# Substitutions in a minibinder against a DUF2200 family protein

The target is a bacterial DUF2200 family protein.

Target sequence: MDRNGRIYDTAFADVYPLYVAKAERKGHTRAEVDTVITWLTGYDDARLADHLAARTSFRDFFAAAELNPRASLVTGVICGVRIEELDDELMQQIRRLDKLVDEVARGRAMSKVLREG

Starting minibinder: PTIRTLFAEVRKEGIPLTILEIQDIVNKYAKGEDPELTDREFRTIMRKIRKLGEAKAAAEAAAQ

Computed backbone of the complex, before any changes:
């Protein structure tokens, strides 16, 4: 049983504009959103663009990723669930991305968002 | 309607919810195994999504 199958099989490209819109509504930029995506996934901008154009599913998007070693530092509660307590690795990475975008939208300094210091 | 249609409508309406907030609502109001939403499920889920999005927008405006 996979209650999360609907989201895992969703094209990343269908959700990416929601992330961008969230940041832009708060006066932040697509470039900042791309920065956290590429930081988390190990993709460069060209690979991100390729996945968007190919309509890669969330499942395949994260399966091909070379996750940043610092991704485990992205912790805390999002949507009432503590990220580090999840058993599902794919759901963990989706929630980490969601947390990072939320921090961008809230205006947290990028060095802190990327866990640089 | 599919989950793809749901996300497209949320994008169209500019609703400021994360993918996980939307998923939590879907999981609450739709059967977990069926990839298709019934018309009733879709309308209920969109109503809940809009209401949560309005509450968040109102809270953000009040905090300015």
């Amino acid at each position: 049983m996979d209650r999360n199958g609907r989201i895992y099989d969703t094209a990343f490209a269908d959700v990416y504009p929601l992330y961008v819109a969230k940041a832009e509504r708060k006066g932040h930029t697509r470039a900042e959103v791309d920065t956290v995506i590429t930081w988390l996934t190990g993709y460069d901008d060209a690979r991100l663009a390729d996945h968007l154009a190919a309509r890669t599913s969330f499942r395949d998007f994260f399966a091909a990723a070379e996750l940043n070693p610092r991704a485990s530092l992205v912790t805390g509660v999002i949507c009432g669930v503590r990220i580090e307590e999840l058993d599902d690795e794919l759901m963990q990475q989706i929630r980490r991305l969601d947390k990072l975008v939320d921090e961008v939208a809230r205006g947290r300094a990028m060095s802190k968002v990327l866990r640089e210091g | 309607p599919t989950i793809r249609t749901l996300f497209a409508e949320v994008r169209k309406e500019g609703i400021p919810l994360t993918i996980l907030e939307i998923q939590d609502i879907v999981n609450k109001y739709a059967k977990g195994e069926d990839p298709e939403l019934t018309d009733r499920e879709f309308r209920t889920i969109m109503r809940k999504i809009r209401k949560l999005g309005e509450a968040k927008a109102a809270a953000e405006a009040a905090a300015q």

All structures and effects described here are computed rather than measured, with each outcome reflecting how a predicted interface is rated.

## The binder's helices and adjoining loop

Trial 1 combines L20F, in the binder's second helix, with the loop substitution L37K. The starting design is the reference until a variant improves on it; it cannot be placed reliably on the target, so the contacts of its residues are unknown. Predicted binding is weaker, and the variant's equally uncertain placement offers no explanation.

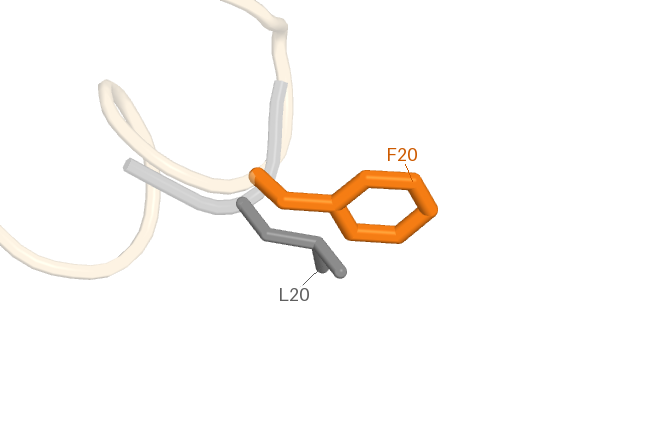
L20F, with the old binder laid onto the new pose, the old side chain gray and the new one orange; target residues, elsewhere blue, are too distant to draw. The close-ups each come from a single predicted structure, whose polar contacts are dashed; a bond that most other predictions lack is treated as absent in the text.

Trial 2 puts a negative charge at the same helical position with L20D. The variant is predicted to bind more weakly. Losing a hydrophobic side chain may matter, but there is no dependable pose to confirm this.

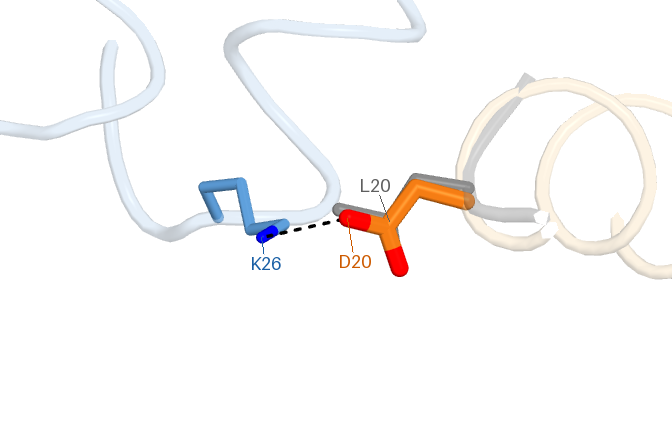
L20D and target Lys26, with the old binder laid onto the new pose.

Trial 3 pairs F7N, which makes a first-helix position polar, with V26I, which adds a carbon in the second helix. Predicted binding weakens. The complex remains unresolved, and the two effects cannot be separated.

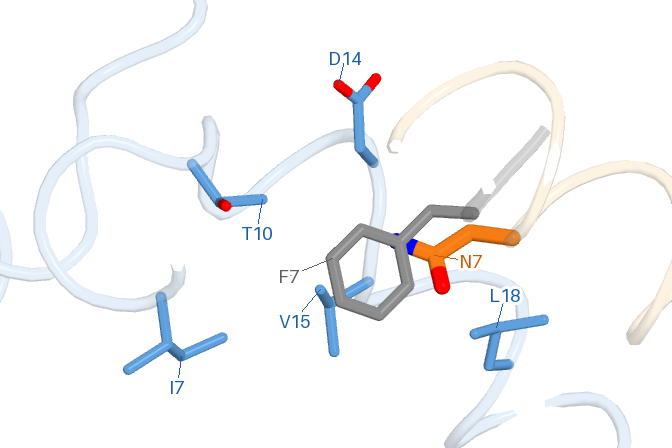
F7N with target Ile7, Thr10, Asp14, Val15 and Leu18.

In trial 4, F7G removes an aromatic side chain from the first helix while I22W adds one to the second. The result is weaker predicted binding. Glycine may destabilize the helix, although no trustworthy contacts are available.

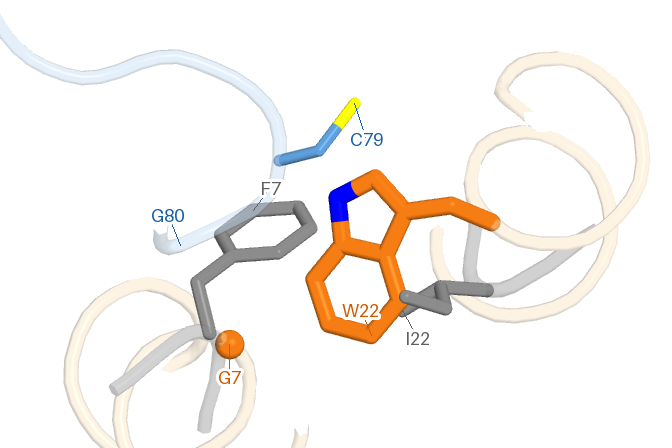
F7G and I22W with target Cys79 and Gly80, the old binder laid onto the new pose.

Trial 5 exchanges a branched hydrocarbon in the second helix for an amide through I19Q. Binding is expected to be weaker. Placement is still uncertain, but the position may prefer a nonpolar residue.

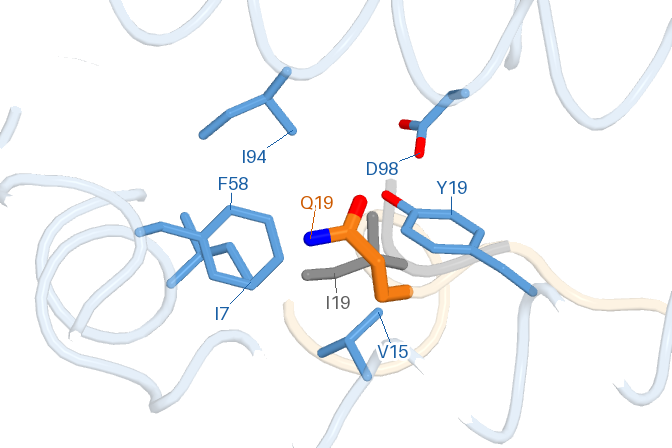
I19Q with target Ile7, Val15, Tyr19 and Phe58.

Trial 6 replaces two binder glutamates with tyrosine, E21Y in the second helix and E33Y in the following loop. Predicted binding is weaker, with no settled geometry to show why.

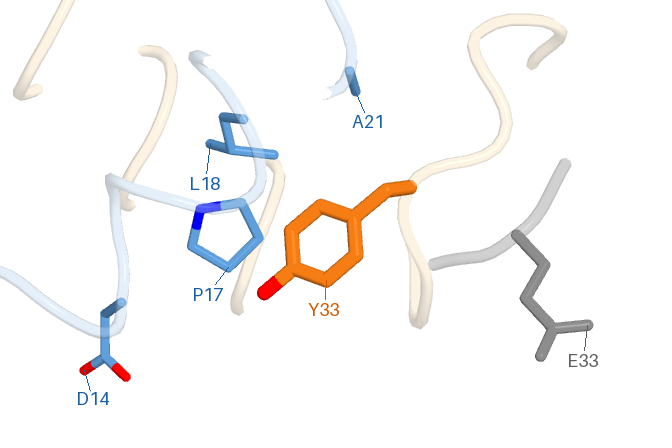
E33Y with target Asp14, Pro17, Leu18 and Ala21, the old binder laid onto the new pose.

Trial 7 combines L20F with the loop substitution D34G. Predicted binding is far stronger, and this design becomes the reference. It has a credible pose, in which binder Phe20 lies against target Ile7, Cys79, Met91, Ile94, Arg95 and Asp98, while the backbone of binder Gly34 hydrogen-bonds to target Arg6. The ring plausibly suits this largely hydrophobic patch, and glycine may let the loop bend toward the arginine. Neither substitution can be credited alone, particularly since L20F was also part of trial 1.

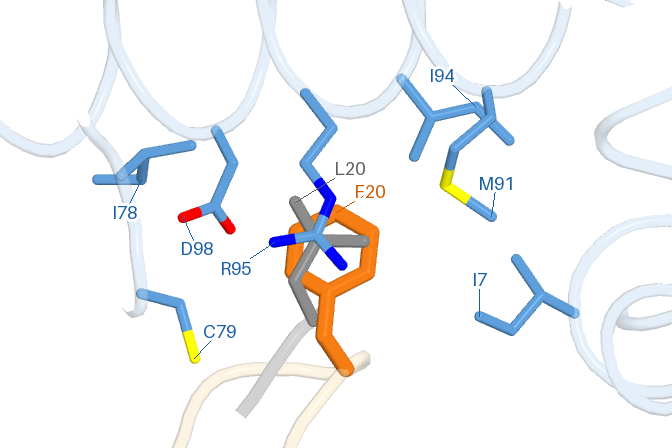
L20F with target Ile7, Cys79, Met91, Ile94, Arg95 and Asp98.

## Along the target from Asp14 to Arg25

Trial 8 makes R11H in the first helix, where binder Arg11 rests on target Pro17 and Leu18. The variant is predicted to bind far more tightly and is carried forward. Binder His11 touches the same two residues, so new partners do not explain the gain. A compact, mostly neutral ring may suit this nonpolar surface better than a long, charged chain.

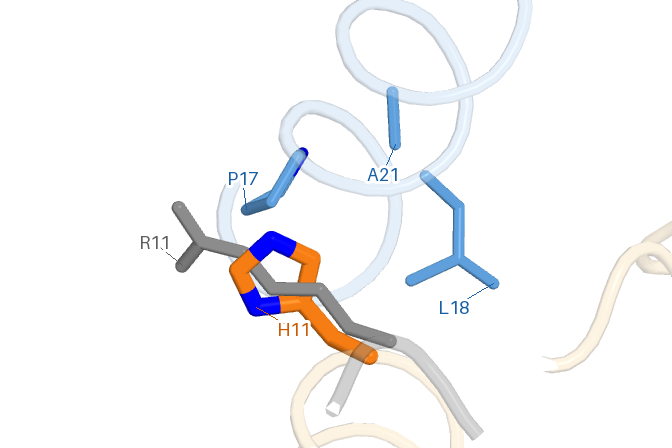
R11H with target Pro17, Leu18 and Ala21.

Trial 9 introduces P16Y and I19W. The binder's loop residue Pro16 only grazes target Arg25, while binder Ile19 contacts target Val15 and Phe58. Predicted binding is far weaker. The tyrosine meets target Ala21 and hydrogen-bonds to Arg25; the tryptophan adds contacts with target Ile7, Tyr19 and Ile94, and hydrogen bonds to Tyr19 and Asp98. However, binder Phe7, Val10 and Phe20 lose target Val15, Leu18 and Cys79, respectively, suggesting that the added bulk displaces neighbouring side chains.

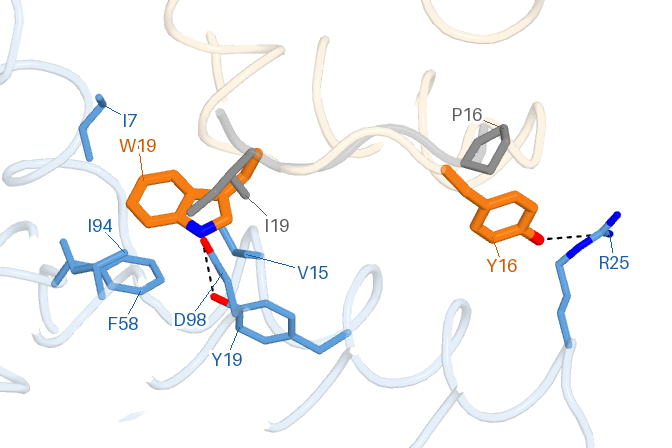
I19W and P16Y with target Val15, Tyr19, Arg25, Phe58 and Asp98.

Trial 10 tests P16Y alone, replacing the proline beside target Arg25. Predicted binding is weaker. Binder Tyr16 lies along target Ala21, Lys22 and Arg25, and binder Arg4 and Glu60 gain salt bridges to target Asp14 and Arg25, respectively. These gains do not explain the result; proline's rigidity may help shape the loop. The larger loss in trial 9 suggests that I19W carried its own cost.

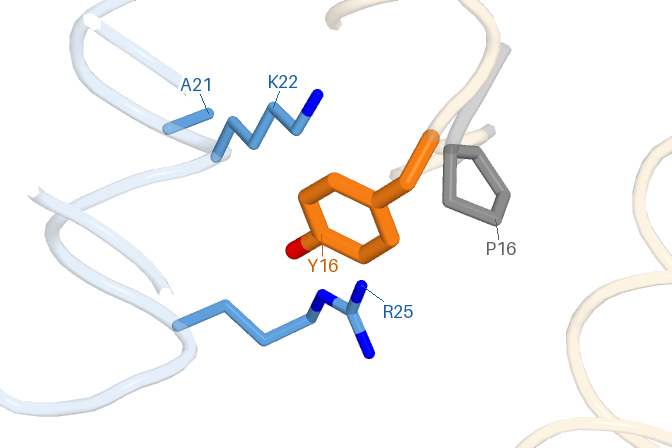
P16Y with target Ala21, Lys22 and Arg25.

Trial 11 applies F7Q to a binder ring that covers target Thr10, Asp14, Val15 and Leu18. The design is predicted to bind far more weakly, and its position on the target becomes uncertain. A polar amide probably cannot replace the hydrophobic contact, consistent with the asparagine and glycine variants.

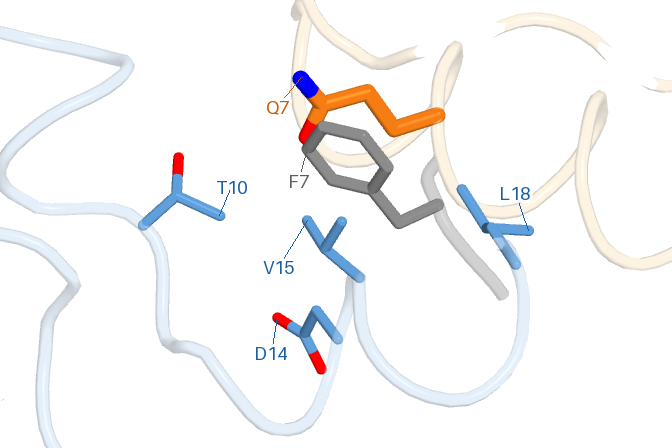
F7Q with target Thr10, Asp14, Val15 and Leu18.

## The contact faces of the first two helices

Trial 12 makes Q23F in the second helix, where binder Gln23 touches target Ile7. Predicted binding is stronger, and the substitution joins the reference. Binder Phe23 spans target Arg6, Ile7 and Thr10, while binder Phe7 gives up its contact with that threonine. The new ring likely buries more of these residues' nonpolar surface than glutamine does.

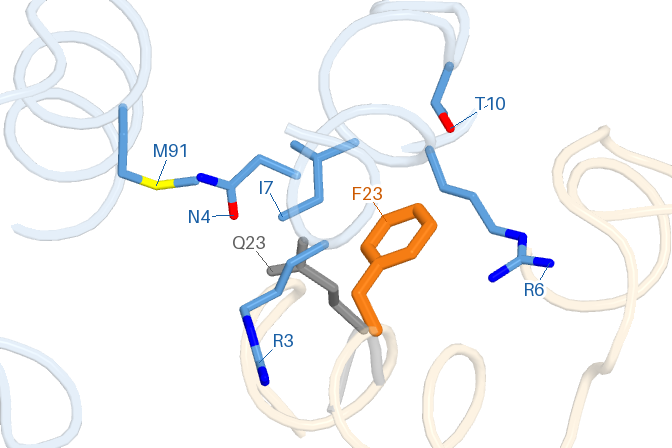
Q23F with target Arg6, Ile7 and Thr10.

Trial 13 combines F7L with the loop substitution G14N. Binder Phe7 now contacts target Asp14, Val15 and Leu18, and binder Gly14 scarcely reaches target Arg25. The pair is predicted to bind more tightly, and both substitutions are kept. Binder Leu7 retains only target Asp14, while binder Asn14 rests against target Arg25 and hydrogen-bonds to it. The asparagine may supply the gain while leucine preserves enough hydrophobic character, but neither is tested alone.

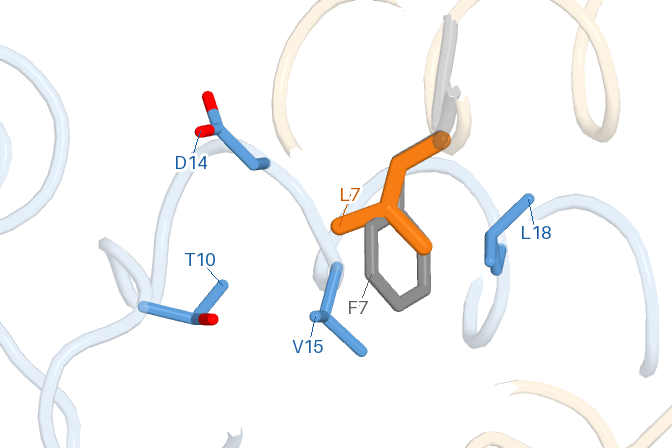
F7L with target Thr10, Asp14, Val15 and Leu18.

Trial 14 couples P16Y, at the light contact with target Arg25, to F20W, where the binder's phenylalanine meets target Cys79, Met91, Ile94, Arg95 and Asp98. Predicted binding weakens. The tryptophan gains target Ile78 but loses Met91 and Ile94. The tyrosine again lies along target Ala21, Lys22 and Arg25, and binder Asn14 loses its hold on that arginine. Since P16Y was unfavorable alone, the tryptophan's share is unclear.

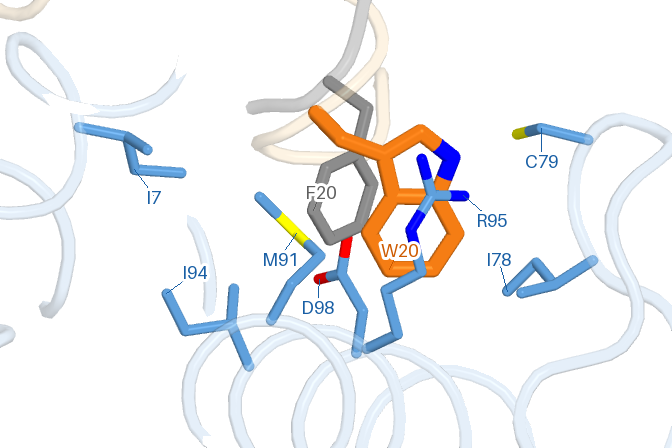
F20W with target Ile78, Cys79, Met91 and Ile94.

## The loop beside target Arg6

Trial 15 makes G32Y, at a binder glycine whose backbone hydrogen-bonds to target Arg6. Predicted binding is essentially unchanged, and the reference keeps glycine. The tyrosine makes the same backbone bond and adds no contact, so the side chain appears to matter little.

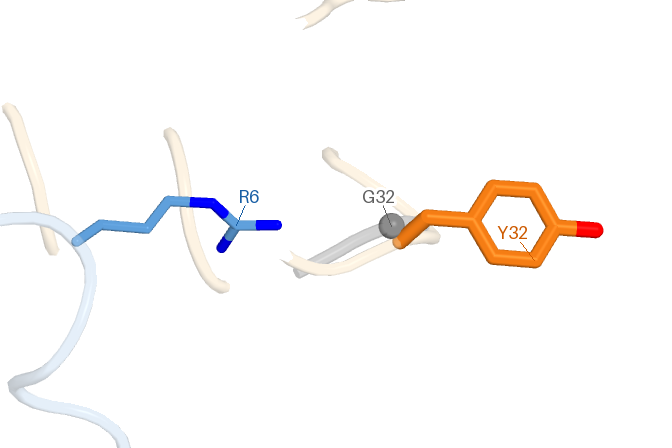
G32Y with target Arg6.

Trial 16 pairs D24Q in the second helix with A30W in the loop; the original residues just brush target Arg3 and Arg6, respectively. The variant is predicted to bind more weakly. Binder Gln24 skims target Met91, and binder Trp30 leans on target Arg6 and forms a backbone hydrogen bond with it. Although some contacts appear elsewhere, binder Phe23 loses target Arg6, and binder Phe20 loses target Ile94 and Asp98. Disturbing these two rings may outweigh the additions.

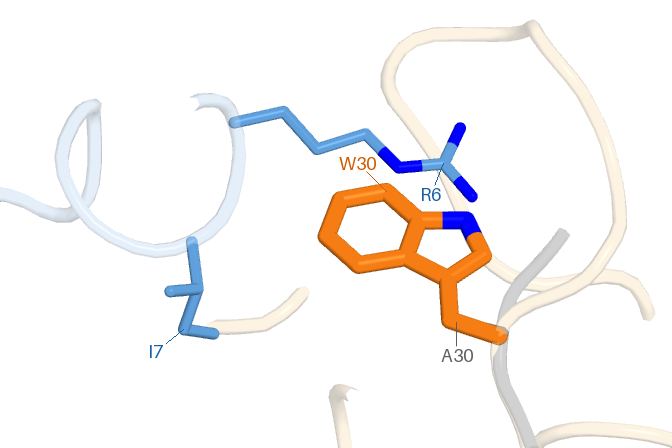
A30W with target Arg6 and Ile7, the old binder laid onto the new pose.

## Around target Met91 and Ile94

Trial 17 shrinks two binder side chains through F20V and F23T. The first ring occupies the patch around target Met91 and Ile94, and the second covers target Arg6, Ile7 and Thr10. Weaker binding is predicted. Valine keeps only target Arg95 and threonine only target Ile7, suggesting that the smaller residues leave too much surface uncovered.

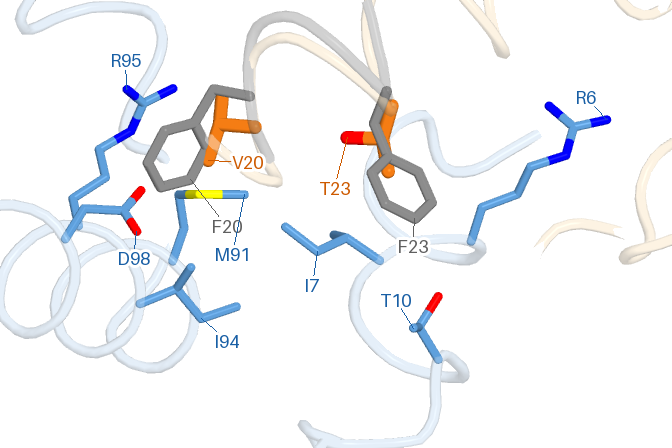
F20V and F23T with target Arg6, Ile7, Thr10, Met91, Ile94 and Arg95.

Trial 18 combines N14W, at the hydrogen bond to target Arg25, with F20Y, on the patch around target Met91. Predicted binding is far weaker. Binder Trp14 touches target Glu24 and Arg25 without that hydrogen bond. Binder Tyr20 contacts target Arg95 and makes a backbone hydrogen bond to Asp98, but leaves target Cys79, Met91 and Ile94. Its hydroxyl may be poorly accommodated there, though either substitution could dominate the loss.

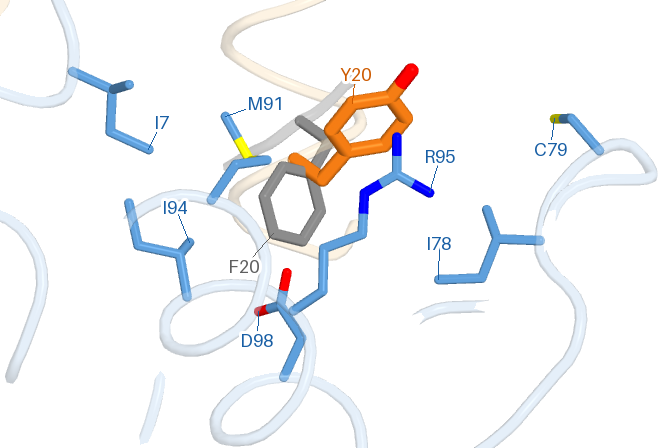
F20Y with target Cys79, Met91, Ile94, Arg95 and Asp98.

Trial 19 makes I19W and E21V, at binder residues touching target Val15 and Cys79, respectively. The design is predicted to bind more weakly. Tryptophan again reaches widely and hydrogen-bonds to target Tyr19 and Asp98, whereas valine has no consistent partner. As in trial 9, binder Val10 loses target Leu18 and binder Phe20 loses target Cys79, which points to crowding by the tryptophan.

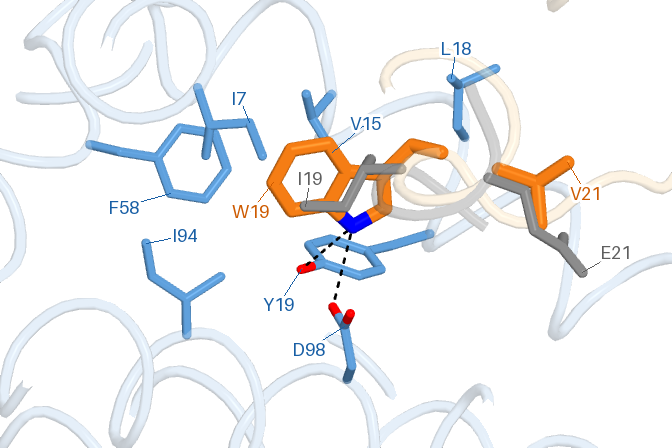
I19W and E21V with target Val15, Leu18, Tyr19, Phe58 and Asp98.

## What the target favors

The best design overall carries F7L, R11H, G14N, L20F, Q23F and D34G. Its interface is modelled with confidence, and it is predicted to bind far more tightly than the start.

Final sequence: PTIRTLLAEVHKENIPLTIFEIFDIVNKYAKGEGPELTDREFRTIMRKIRKLGEAKAAAEAAAQ

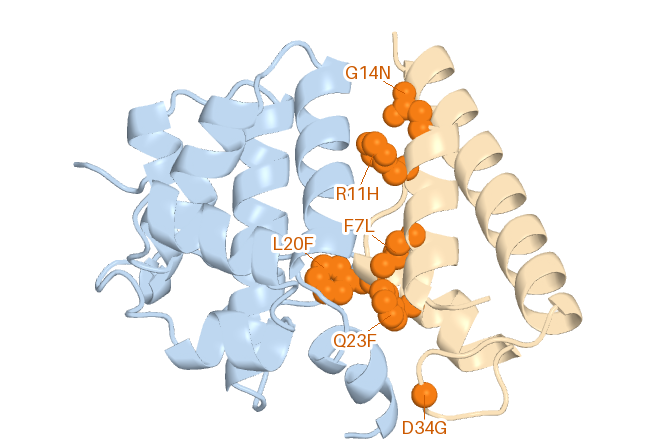
The final complex, with the target pale blue, the binder pale orange and side chains that differ from the start as orange spheres.

The predictions favor two phenylalanines on the binder's second helix: Phe20 against target Cys79, Met91 and Ile94, and Phe23 across target Arg6, Ile7 and Thr10. Beside them, binder position 19 appears to suit a moderately sized hydrophobic residue such as isoleucine. On the first helix, they favor leucine or phenylalanine at position 7 and histidine over arginine at position 11, facing target Pro17 and Leu18.

Polar contacts surround this core. Binder Arg4 forms a salt bridge with target Asp14, and binder Asn14 hydrogen-bonds to target Arg25. Binder Asn27 and the backbones of Gly32 and Gly34 hold target Arg6. Of the retained substitutions, only R11H and Q23F have individually isolated benefits.

The predictions discourage polar replacements at binder positions 7, 19 and 20, tyrosine in place of Pro16, and tryptophan at position 19. More generally, they disfavor bulky side chains that gain contacts of their own while pulling established hydrophobic residues away from the target.